# Shaping a nanobody to a VRR-NUC domain

An aspartate sits in a short loop between a helix and a strand of the target, a VRR-NUC domain-containing protein from Eubacteriales. The starting nanobody surrounds it with CDR2, while CDR3 and the framework reach the neighbouring strand and helices.

Target sequence: MRENVIERALRDAIKKQGGWCLKFVSPGTAGVPDRICLLPGGVIAFAELKAPGKHIKDGSLQEFWGKELDRMDFHWCEINTTEDAKALARYLGNLSRLRTGKEVSRRE

Starting nanobody: QVQLVESGGGLVQPGGRLRLSCAASGFDFSKYWMQWYRQSPGTERELVAAISKTESSADYGDSVKGRFTISRDNAKTTVYLEMNSLKPEDTATYYCSAYRRYRQYWGRGTQVTVSS

This is the structural model for those sequences.
């Protein structure tokens, strides 16, 4: 399974939940997560995409930013499969519906 | 080995109260968002309440807002659901859940039955 397939699955799954999954870029700051997911109700998550069997290395800038996002109470995830991408989208969608009190543009 | 063990369910009359507990072990509890879900027969599992890692925010479904309170004790690695003014429609199996990164862990559930 390739990383671009996972990216598409995450984008599609987030959109079905009424949100947007965008490329996250911080010029001049290395190691920020690949994606930012935004859903109604102020729901935000950051996602790092890795091919199956690949993980964020200890001591990396990616690990640093993951720990910082966790410390600040943001959702941050390493996503390795299309199943993980769908699971993240379902969770964020549940949280979005909880906060807004309504069903957003969910996939049937 | 990750474990989430719910307790405190039972049979109560309408208007009653219960306090659910979820004891967690096998992971760094303080790094996880904690949730309570519930499921009635023939329905999908629904998110009822969620609490952040630092307790900076808590969210509730409209049907339970003002009646249920989620809280956590990181020193005891336990999440709670205080349920007041219980109604028959609150009857369900309640599941504790922990979420971080690409992992969501589930407890086995505790039954809450609200009936005359």
């Amino acid at each position: 399974m390739r990383e671009n397939v996972i990216e598409r699955a995450l984008r599609d799954a987030i959109k079905k939940q009424g949100g947007w999954c965008l490329k996250f870029v911080s010029p001049g700051t290395a190691g920020v997560p690949d994606r930012i997911c935004l859903l109604p109700g102020g729901v935000i998550a950051f996602a790092e995409l890795k091919a199956p069997g690949k993980h964020i290395k200890d001591g990396s800038l990616q690990e640093f930013w993951g720990k910082e996002l966790d410390r600040m109470d943001f959702h941050w995830c390493e996503i390795n499969t299309t199943e993980d991408a769908k699971a993240l989208a379902r969770y964020l969608g549940n949280l979005s519906r909880l906060r807004t009190g309504k069903e957003v543009s969910r996939r049937e | 080995q990750v474990q989430l063990v719910e307790s405190g369910g039972g049979l109560v009359q309408p208007g009653g109260r219960l306090r659910l507990s979820c004891a967690a072990s096998g992971f760094d509890f303080s790094k996880y968002w904690m949730q309570w879900y519930r499921q009635s027969p023939g329905t999908e599992r629904e998110l009822v309440a969620a609490i952040s890692k630092t307790e900076s925010s808590a969210d509730y479904g409209d049907s339970v807002k003002g009646r249920f309170t989620i809280s956590r004790d990181n020193a005891k690695t336990t999440v709670y659901l205080e349920m007041n003014s219980l109604k028959p429609e609150d009857t369900a199996t309640y599941y504790c859940s922990a979420y971080r990164r690409y992992r969501q862990y589930w407890g086995r559930g505790t039954q809450v039955t609200v009936s005359s």

All structures and binding outcomes here are computed, not measured. Residues are numbered sequentially along each chain, with no antibody numbering scheme. Each design makes its replacements in the running best, initially the starting nanobody, and is compared with it.

## The helical face and the strand

With D59E/R101Y, the binder is predicted to be a weaker hit than the running best. In CDR2, D59 lies against target L98 and forms a salt bridge with target R99. The longer glutamate keeps the bridge but leaves L98, while Y101 in CDR3 meets target W76 and C77 as the arginine did. Either replacement could be responsible, and neither is kept.

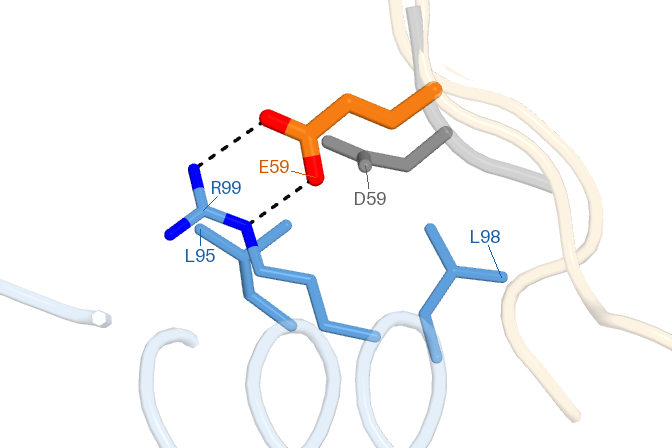
D59E beside target L95, L98 and R99, with the old side chain gray, the new one orange and target residues blue. The close-ups each come from a single predicted structure, whose polar contacts are dashed; some don't hold up in repeat predictions, and the text doesn't count them.

D59I sends predicted binding sharply downward. The variant cannot be placed reliably on the target, so its contacts are unknown. Isoleucine has no charge to offer target R99, which suggests that the salt bridge matters. D59 stays.

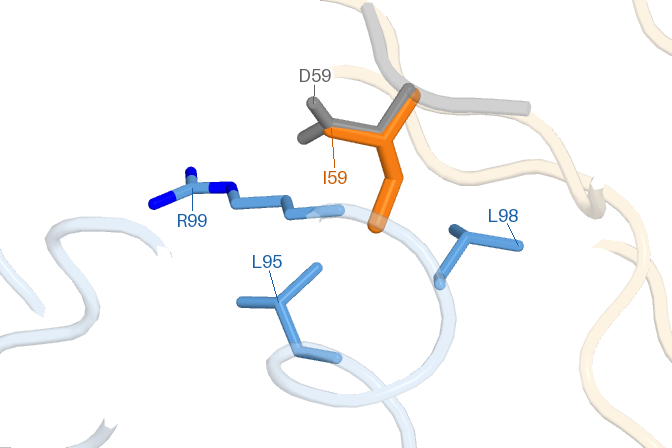
D59I laid onto the earlier design's pose, near target L95, L98 and R99.

For Y99F, the computed result is tighter binding. This CDR3 tyrosine touches target C77, L88 and Y91; phenylalanine keeps the Y91 contact, and binder Y102 gains one with target I79. The hydroxyl had no evident hydrogen-bond partner on the target, so a plain ring may suit this largely nonpolar patch better. The design becomes the running best.

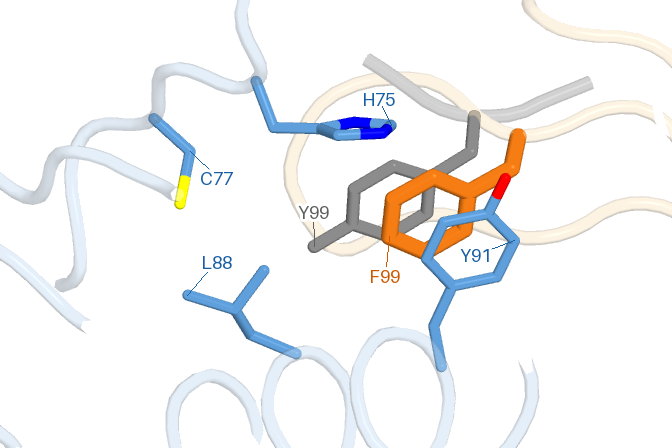
Y99F among target H75, C77, L88 and Y91.

Variant D59P/F99Q has far lower predicted affinity than the running best, and no dependable complex emerges. Proline removes the charge facing target R99, and glutamine puts a polar amide where a ring met target Y91. Both are plausible liabilities, and the pair is dropped.

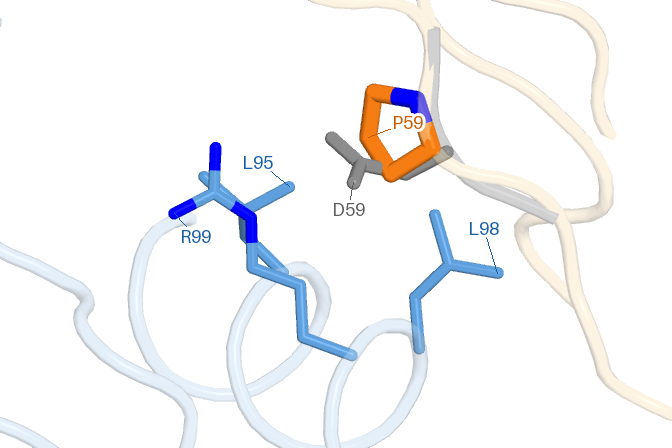
D59P near target L95, L98 and R99.

Y102A gives a stronger predicted hit. The CDR3 tyrosine rests against target I79 and D84, whereas alanine touches C77 and D84. Binder R101 loses its own contact with C77. A small side chain may let the loop settle more comfortably beside the strand, and A102 is carried forward.

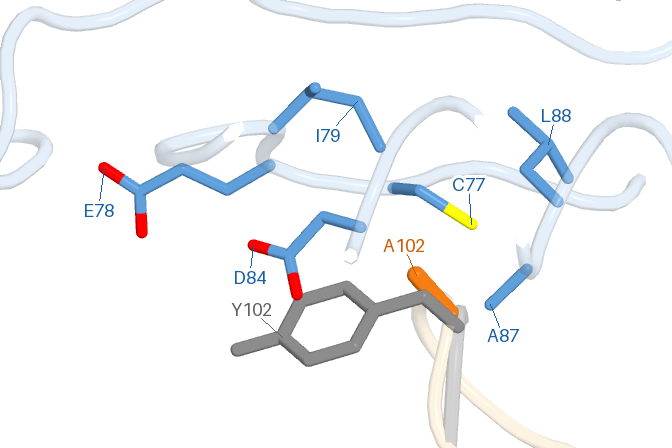
Y102A beside target C77, E78, I79 and D84.

## The aspartate loop and its surroundings

With S52T/E55F, modelled binding moves upward. In CDR2, threonine preserves the serine's hydrogen bond to target D73 and adds close contact. E55 had no steady partner, but F55 lies against target M72 and D73 and hydrogen-bonds to D73 through its backbone. Binder T54 and S56 give up some contact with that aspartate. Exchanging an acid near D73 for a ring that covers methionine makes chemical sense, although this pair alone cannot assign the credit. Both are kept.

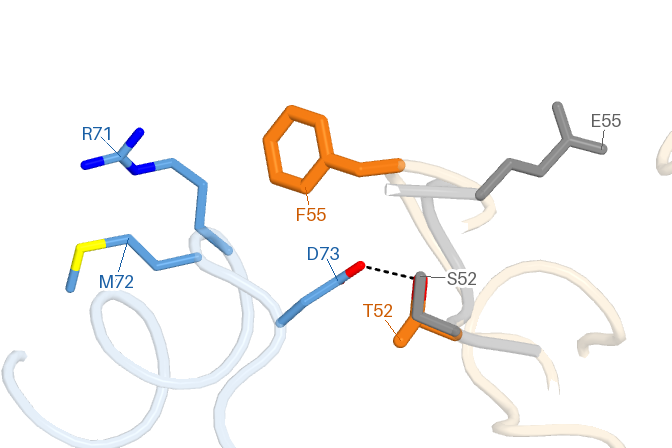
E55F and S52T around target R71, M72 and D73.

F99D is computed to bind far more weakly. In the running best, F99 reaches target H75, L88 and Y91, while aspartate touches only Y91. Nearby contacts shift too, including the loss of a hydrogen bond from binder Y37 to target N94. Placing a charge in this nonpolar patch probably costs more than it returns, so F99 remains.

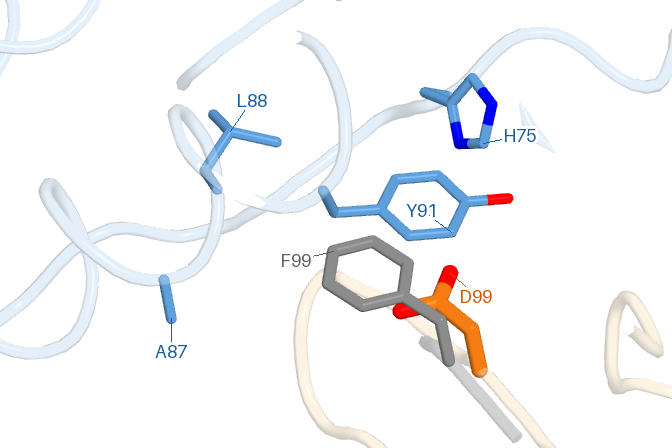
F99D facing target H75, A87, L88 and Y91.

Predicted affinity is also far lower for F55V/D59Y. Valine loses the hold that F55 had on target M72 and D73. Tyrosine still touches target L98 and R99 but cannot form the salt bridge, and binder R103 loses its bridge to target D84. With several interactions gone together, no single loss explains the result. The design is set aside.

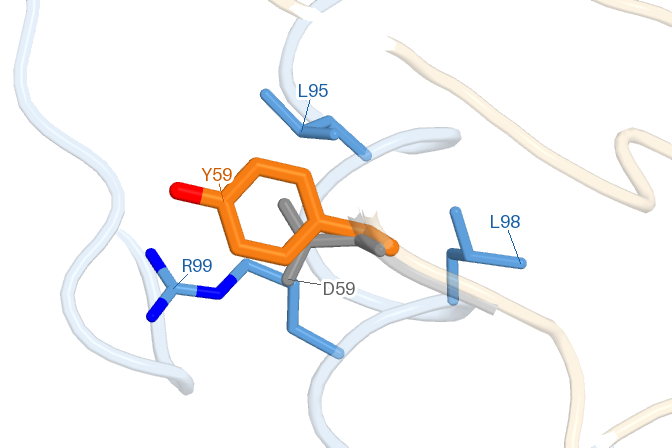
D59Y against target L95, L98 and R99.

The binder with W33Y/K53P/T54I/R101L is a stronger hit in the prediction. In CDR1, W33 lay against target D73, F74 and H75; tyrosine stays against H75 and hydrogen-bonds to the backbone of that stretch. In CDR2, proline trades the lysine's salt bridges with target D70 and D73 for close contact with D73. Isoleucine gives up a side-chain hydrogen bond to D73, keeps the backbone one and reaches target R71. Leucine touches target W76, as R101 did. The new backbone bonds and snug nonpolar contacts may outweigh the lost charge pairs, but the gain belongs to the set, which becomes the running best.

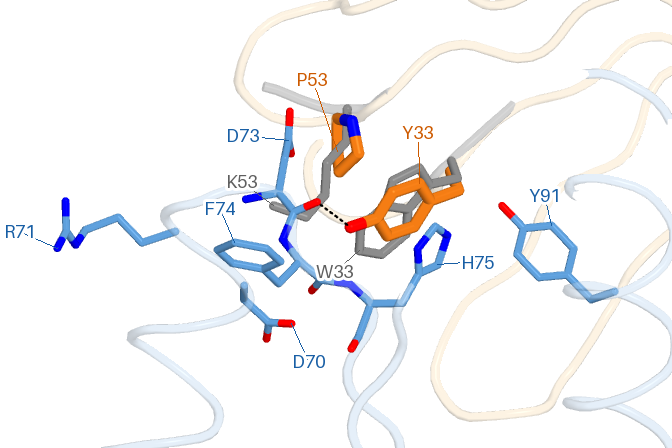
W33Y and K53P near target D70, D73, F74 and H75.

P53G/D59M/L101F/A102R moves computed binding steeply downward and leaves no trustworthy binding geometry. It loosens CDR2 with glycine, removes the acid facing target R99 and enlarges the side chains beside the target strand. Losing D59 could be enough, given D59I, but the other replacements may contribute. None is retained.

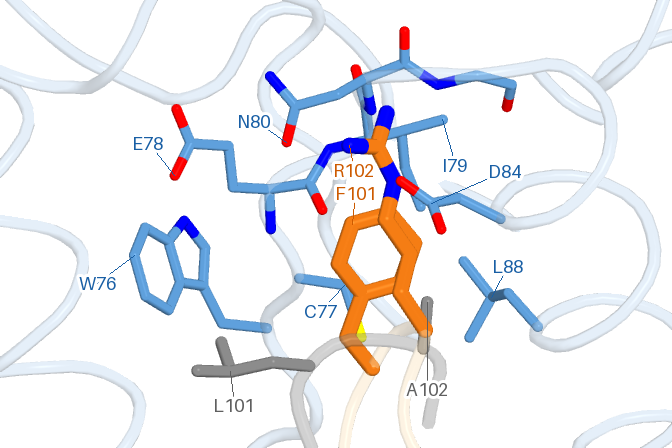
L101F and A102R laid onto the earlier design's pose, near target W76, C77, E78 and D84.

For I54N/L101N, computed binding is essentially unaltered. N54 exchanges contact with target R71 for hydrogen bonds to the D70 backbone and to D73. N101 leaves target W76 and bonds to the E78 backbone. Polar interactions seem able to stand in for nonpolar ones here, though opposing effects could also cancel. The running best keeps I54 and L101.

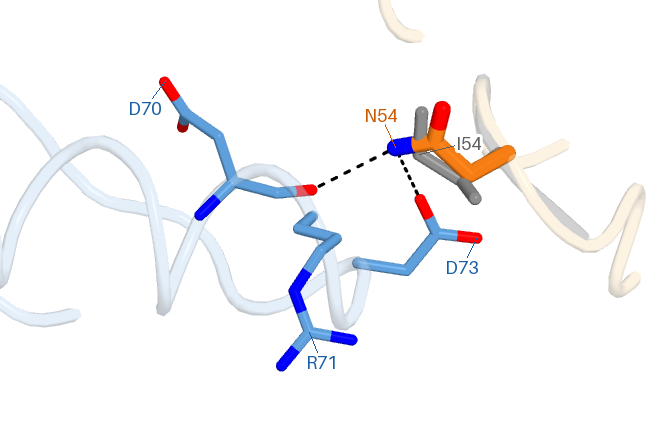
I54N beside target D70, R71 and D73.

Variant T52S has similar predicted affinity to the running best. Serine touches and hydrogen-bonds to target D73 just as threonine does, although binder Y33 loses its bonds to the target F74 and H75 backbone. The methyl group appears to add little, which points to E55F as the likelier source of the earlier paired gain. T52 stays.

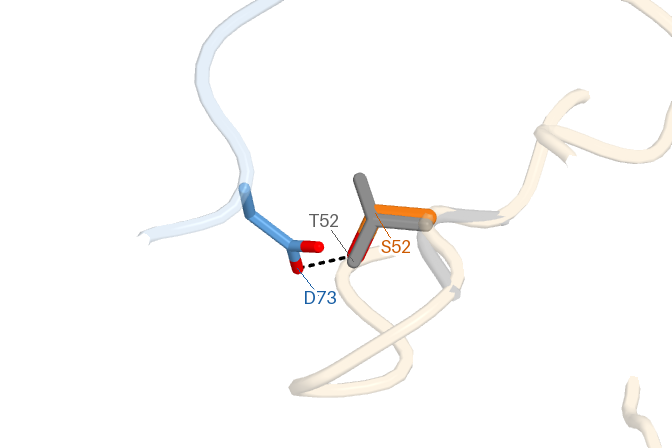
T52S next to target D73.

## CDR3 and the acidic residues

A102Q makes a weaker predicted hit. Glutamine keeps the contact with target D84 but loses C77, and neighbouring binder R103 loses its salt bridge to D84. Together with Y102A, this suggests that a larger side chain at 102 disturbs the seating of CDR3. Alanine is retained.

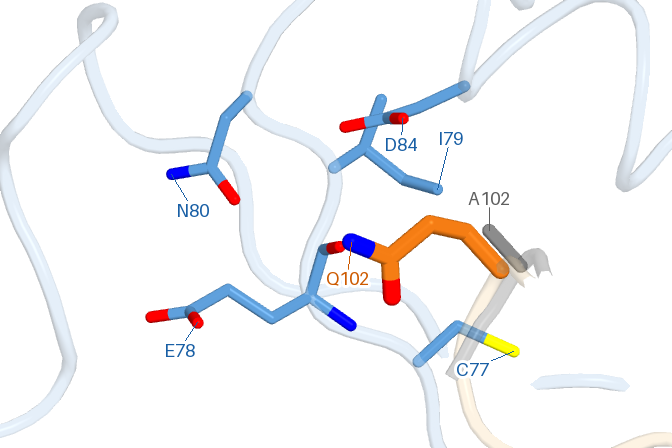
A102Q near target C77, E78, I79 and D84.

With I54G/S56A/R100L/R103D, predicted binding falls a long way. Glycine keeps the backbone bond to target D73 but loses the side-chain contacts with R71 and D73, while position 56 only grazes D73 before and after. In CDR3, L100 abandons the salt bridge with target D70, and D103 turns the bridge with target D84 into a meeting of like charges. Electrostatics is a likely cause, though not an isolated one, and the set is discarded.

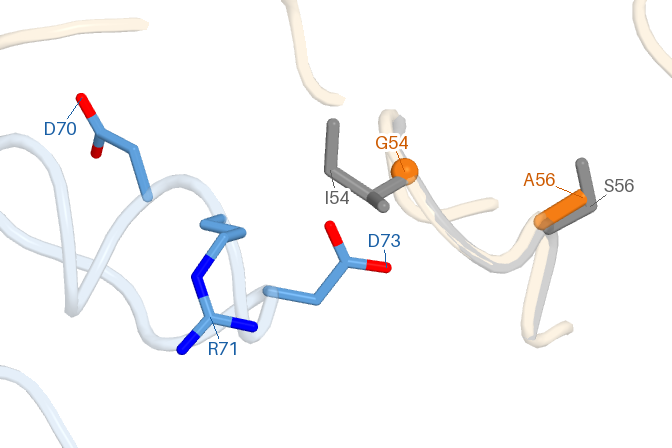
I54G and S56A around target D70, R71 and D73.

## CDR1 and CDR2 between loop and helix

The computation for T52V shows about the same binding. Valine resembles threonine in shape and still touches target D73, but it cannot make the hydrogen bond, and binder P53 loses contact with D73. That bond therefore seems dispensable when other donors surround the aspartate. The running best is unchanged.

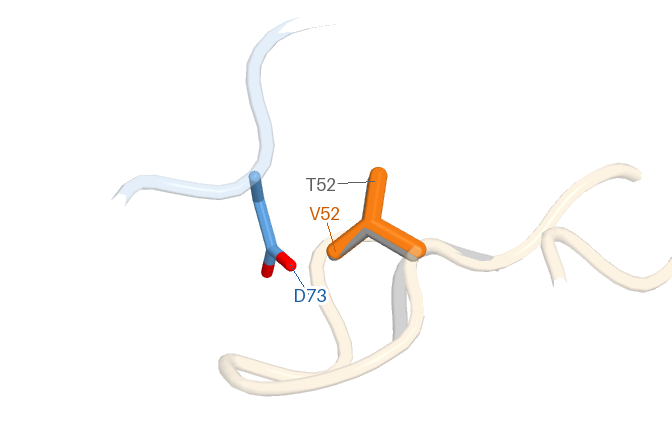
T52V next to target D73.

Variant Y33M/A50W has much lower modelled affinity. Methionine touches target H75 and Y91 but lacks the tyrosine's bonds to the target backbone. In CDR2, A50 only brushes target L95 and L98, whereas tryptophan presses against both, and binder D59 loses some contact with target R99. Lost hydrogen bonds, crowding at the helix or both may outweigh the added contact. Neither replacement is kept.

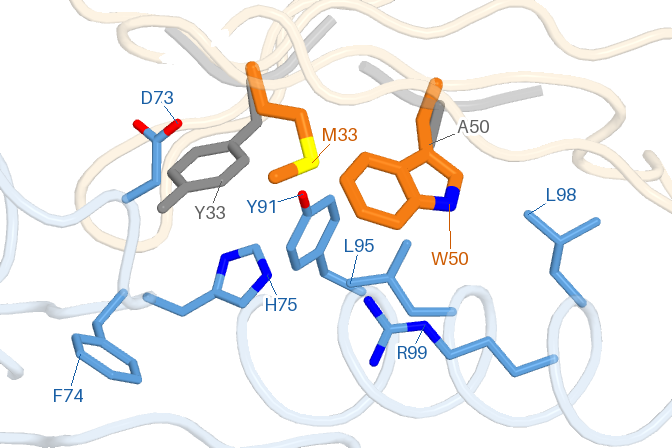
Y33M and A50W among target D73, F74, H75, Y91, L95 and L98.

A50F/F55Y/A102E/R103H is predicted to be a far weaker hit, with a placement too uncertain to read contacts from. It adds bulk facing the target helix and a hydroxyl to the ring by target M72. It also puts an acid near target D84 while replacing the arginine that paired with it. Crowding and repulsion are plausible explanations, and the design is dropped.

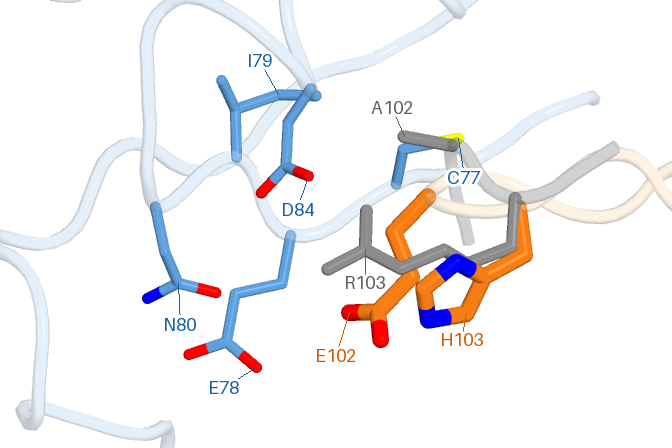
A102E and R103H laid onto the earlier design's pose, near target C77, E78, I79 and D84.

For Y33F/P53S/I54F/S56I, the computed direction is sharply downward. F33 touches target D73 and H75 but has no hydroxyl to bond with their backbone. S53 gains a hydrogen bond to D73, F54 keeps the R71 contact and the backbone bond to D73, and I56 remains at the margin. As with Y33M, losing the tyrosine hydroxyl is a reasonable suspect, but it is never tested alone. These replacements are not kept.

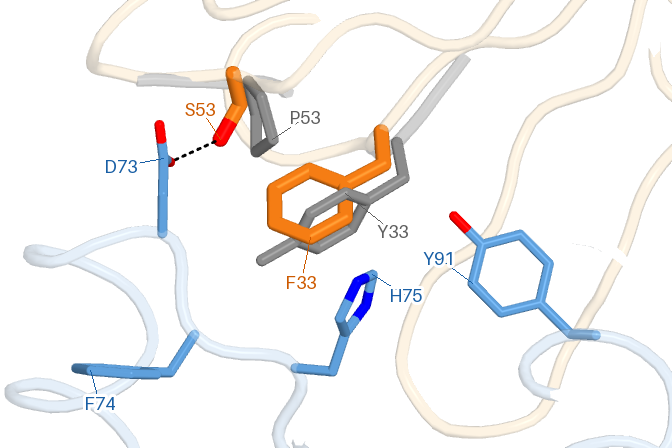
Y33F and P53S near target D73, F74, H75 and Y91.

## The whole interface

The best design overall carries W33Y/S52T/K53P/T54I/E55F/Y99F/R101L/Y102A. Its interface is modelled with confidence, and it is predicted to bind far better than the starting nanobody.

Final nanobody: QVQLVESGGGLVQPGGRLRLSCAASGFDFSKYYMQWYRQSPGTERELVAAITPIFSSADYGDSVKGRFTISRDNAKTTVYLEMNSLKPEDTATYYCSAFRLARQYWGRGTQVTVSS

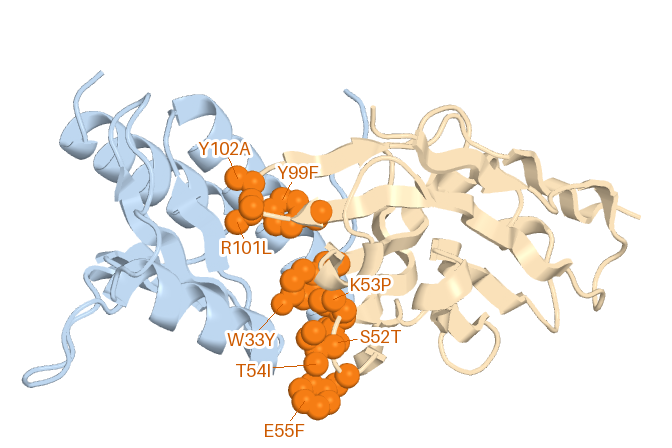
The final complex, with the target pale blue, the binder pale orange and side chains that differ from the start as orange spheres.

The predictions favor a binder that wraps the target's D73 loop, with a ring at binder position 55 against target M72 and a tyrosine at 33 bonding to the target backbone. Position 52 accepts serine, threonine or valine, and 54 and 101 tolerate asparagine when replaced together. In CDR3, they favor phenylalanine at 99 against target L88 and Y91, and a small residue at 102 beside target C77.

Around these contacts, the favored charges complement the target: binder D59 faces R99, binder R100 faces D70 and binder R103 faces D84. The predictions argue most directly against isoleucine at 59, aspartate at 99 and enlarging A102. Designs with several replacements also caution against any uncharged residue at 59, bulk at 50, loss of the hydroxyl at 33 and acidic side chains near target D84.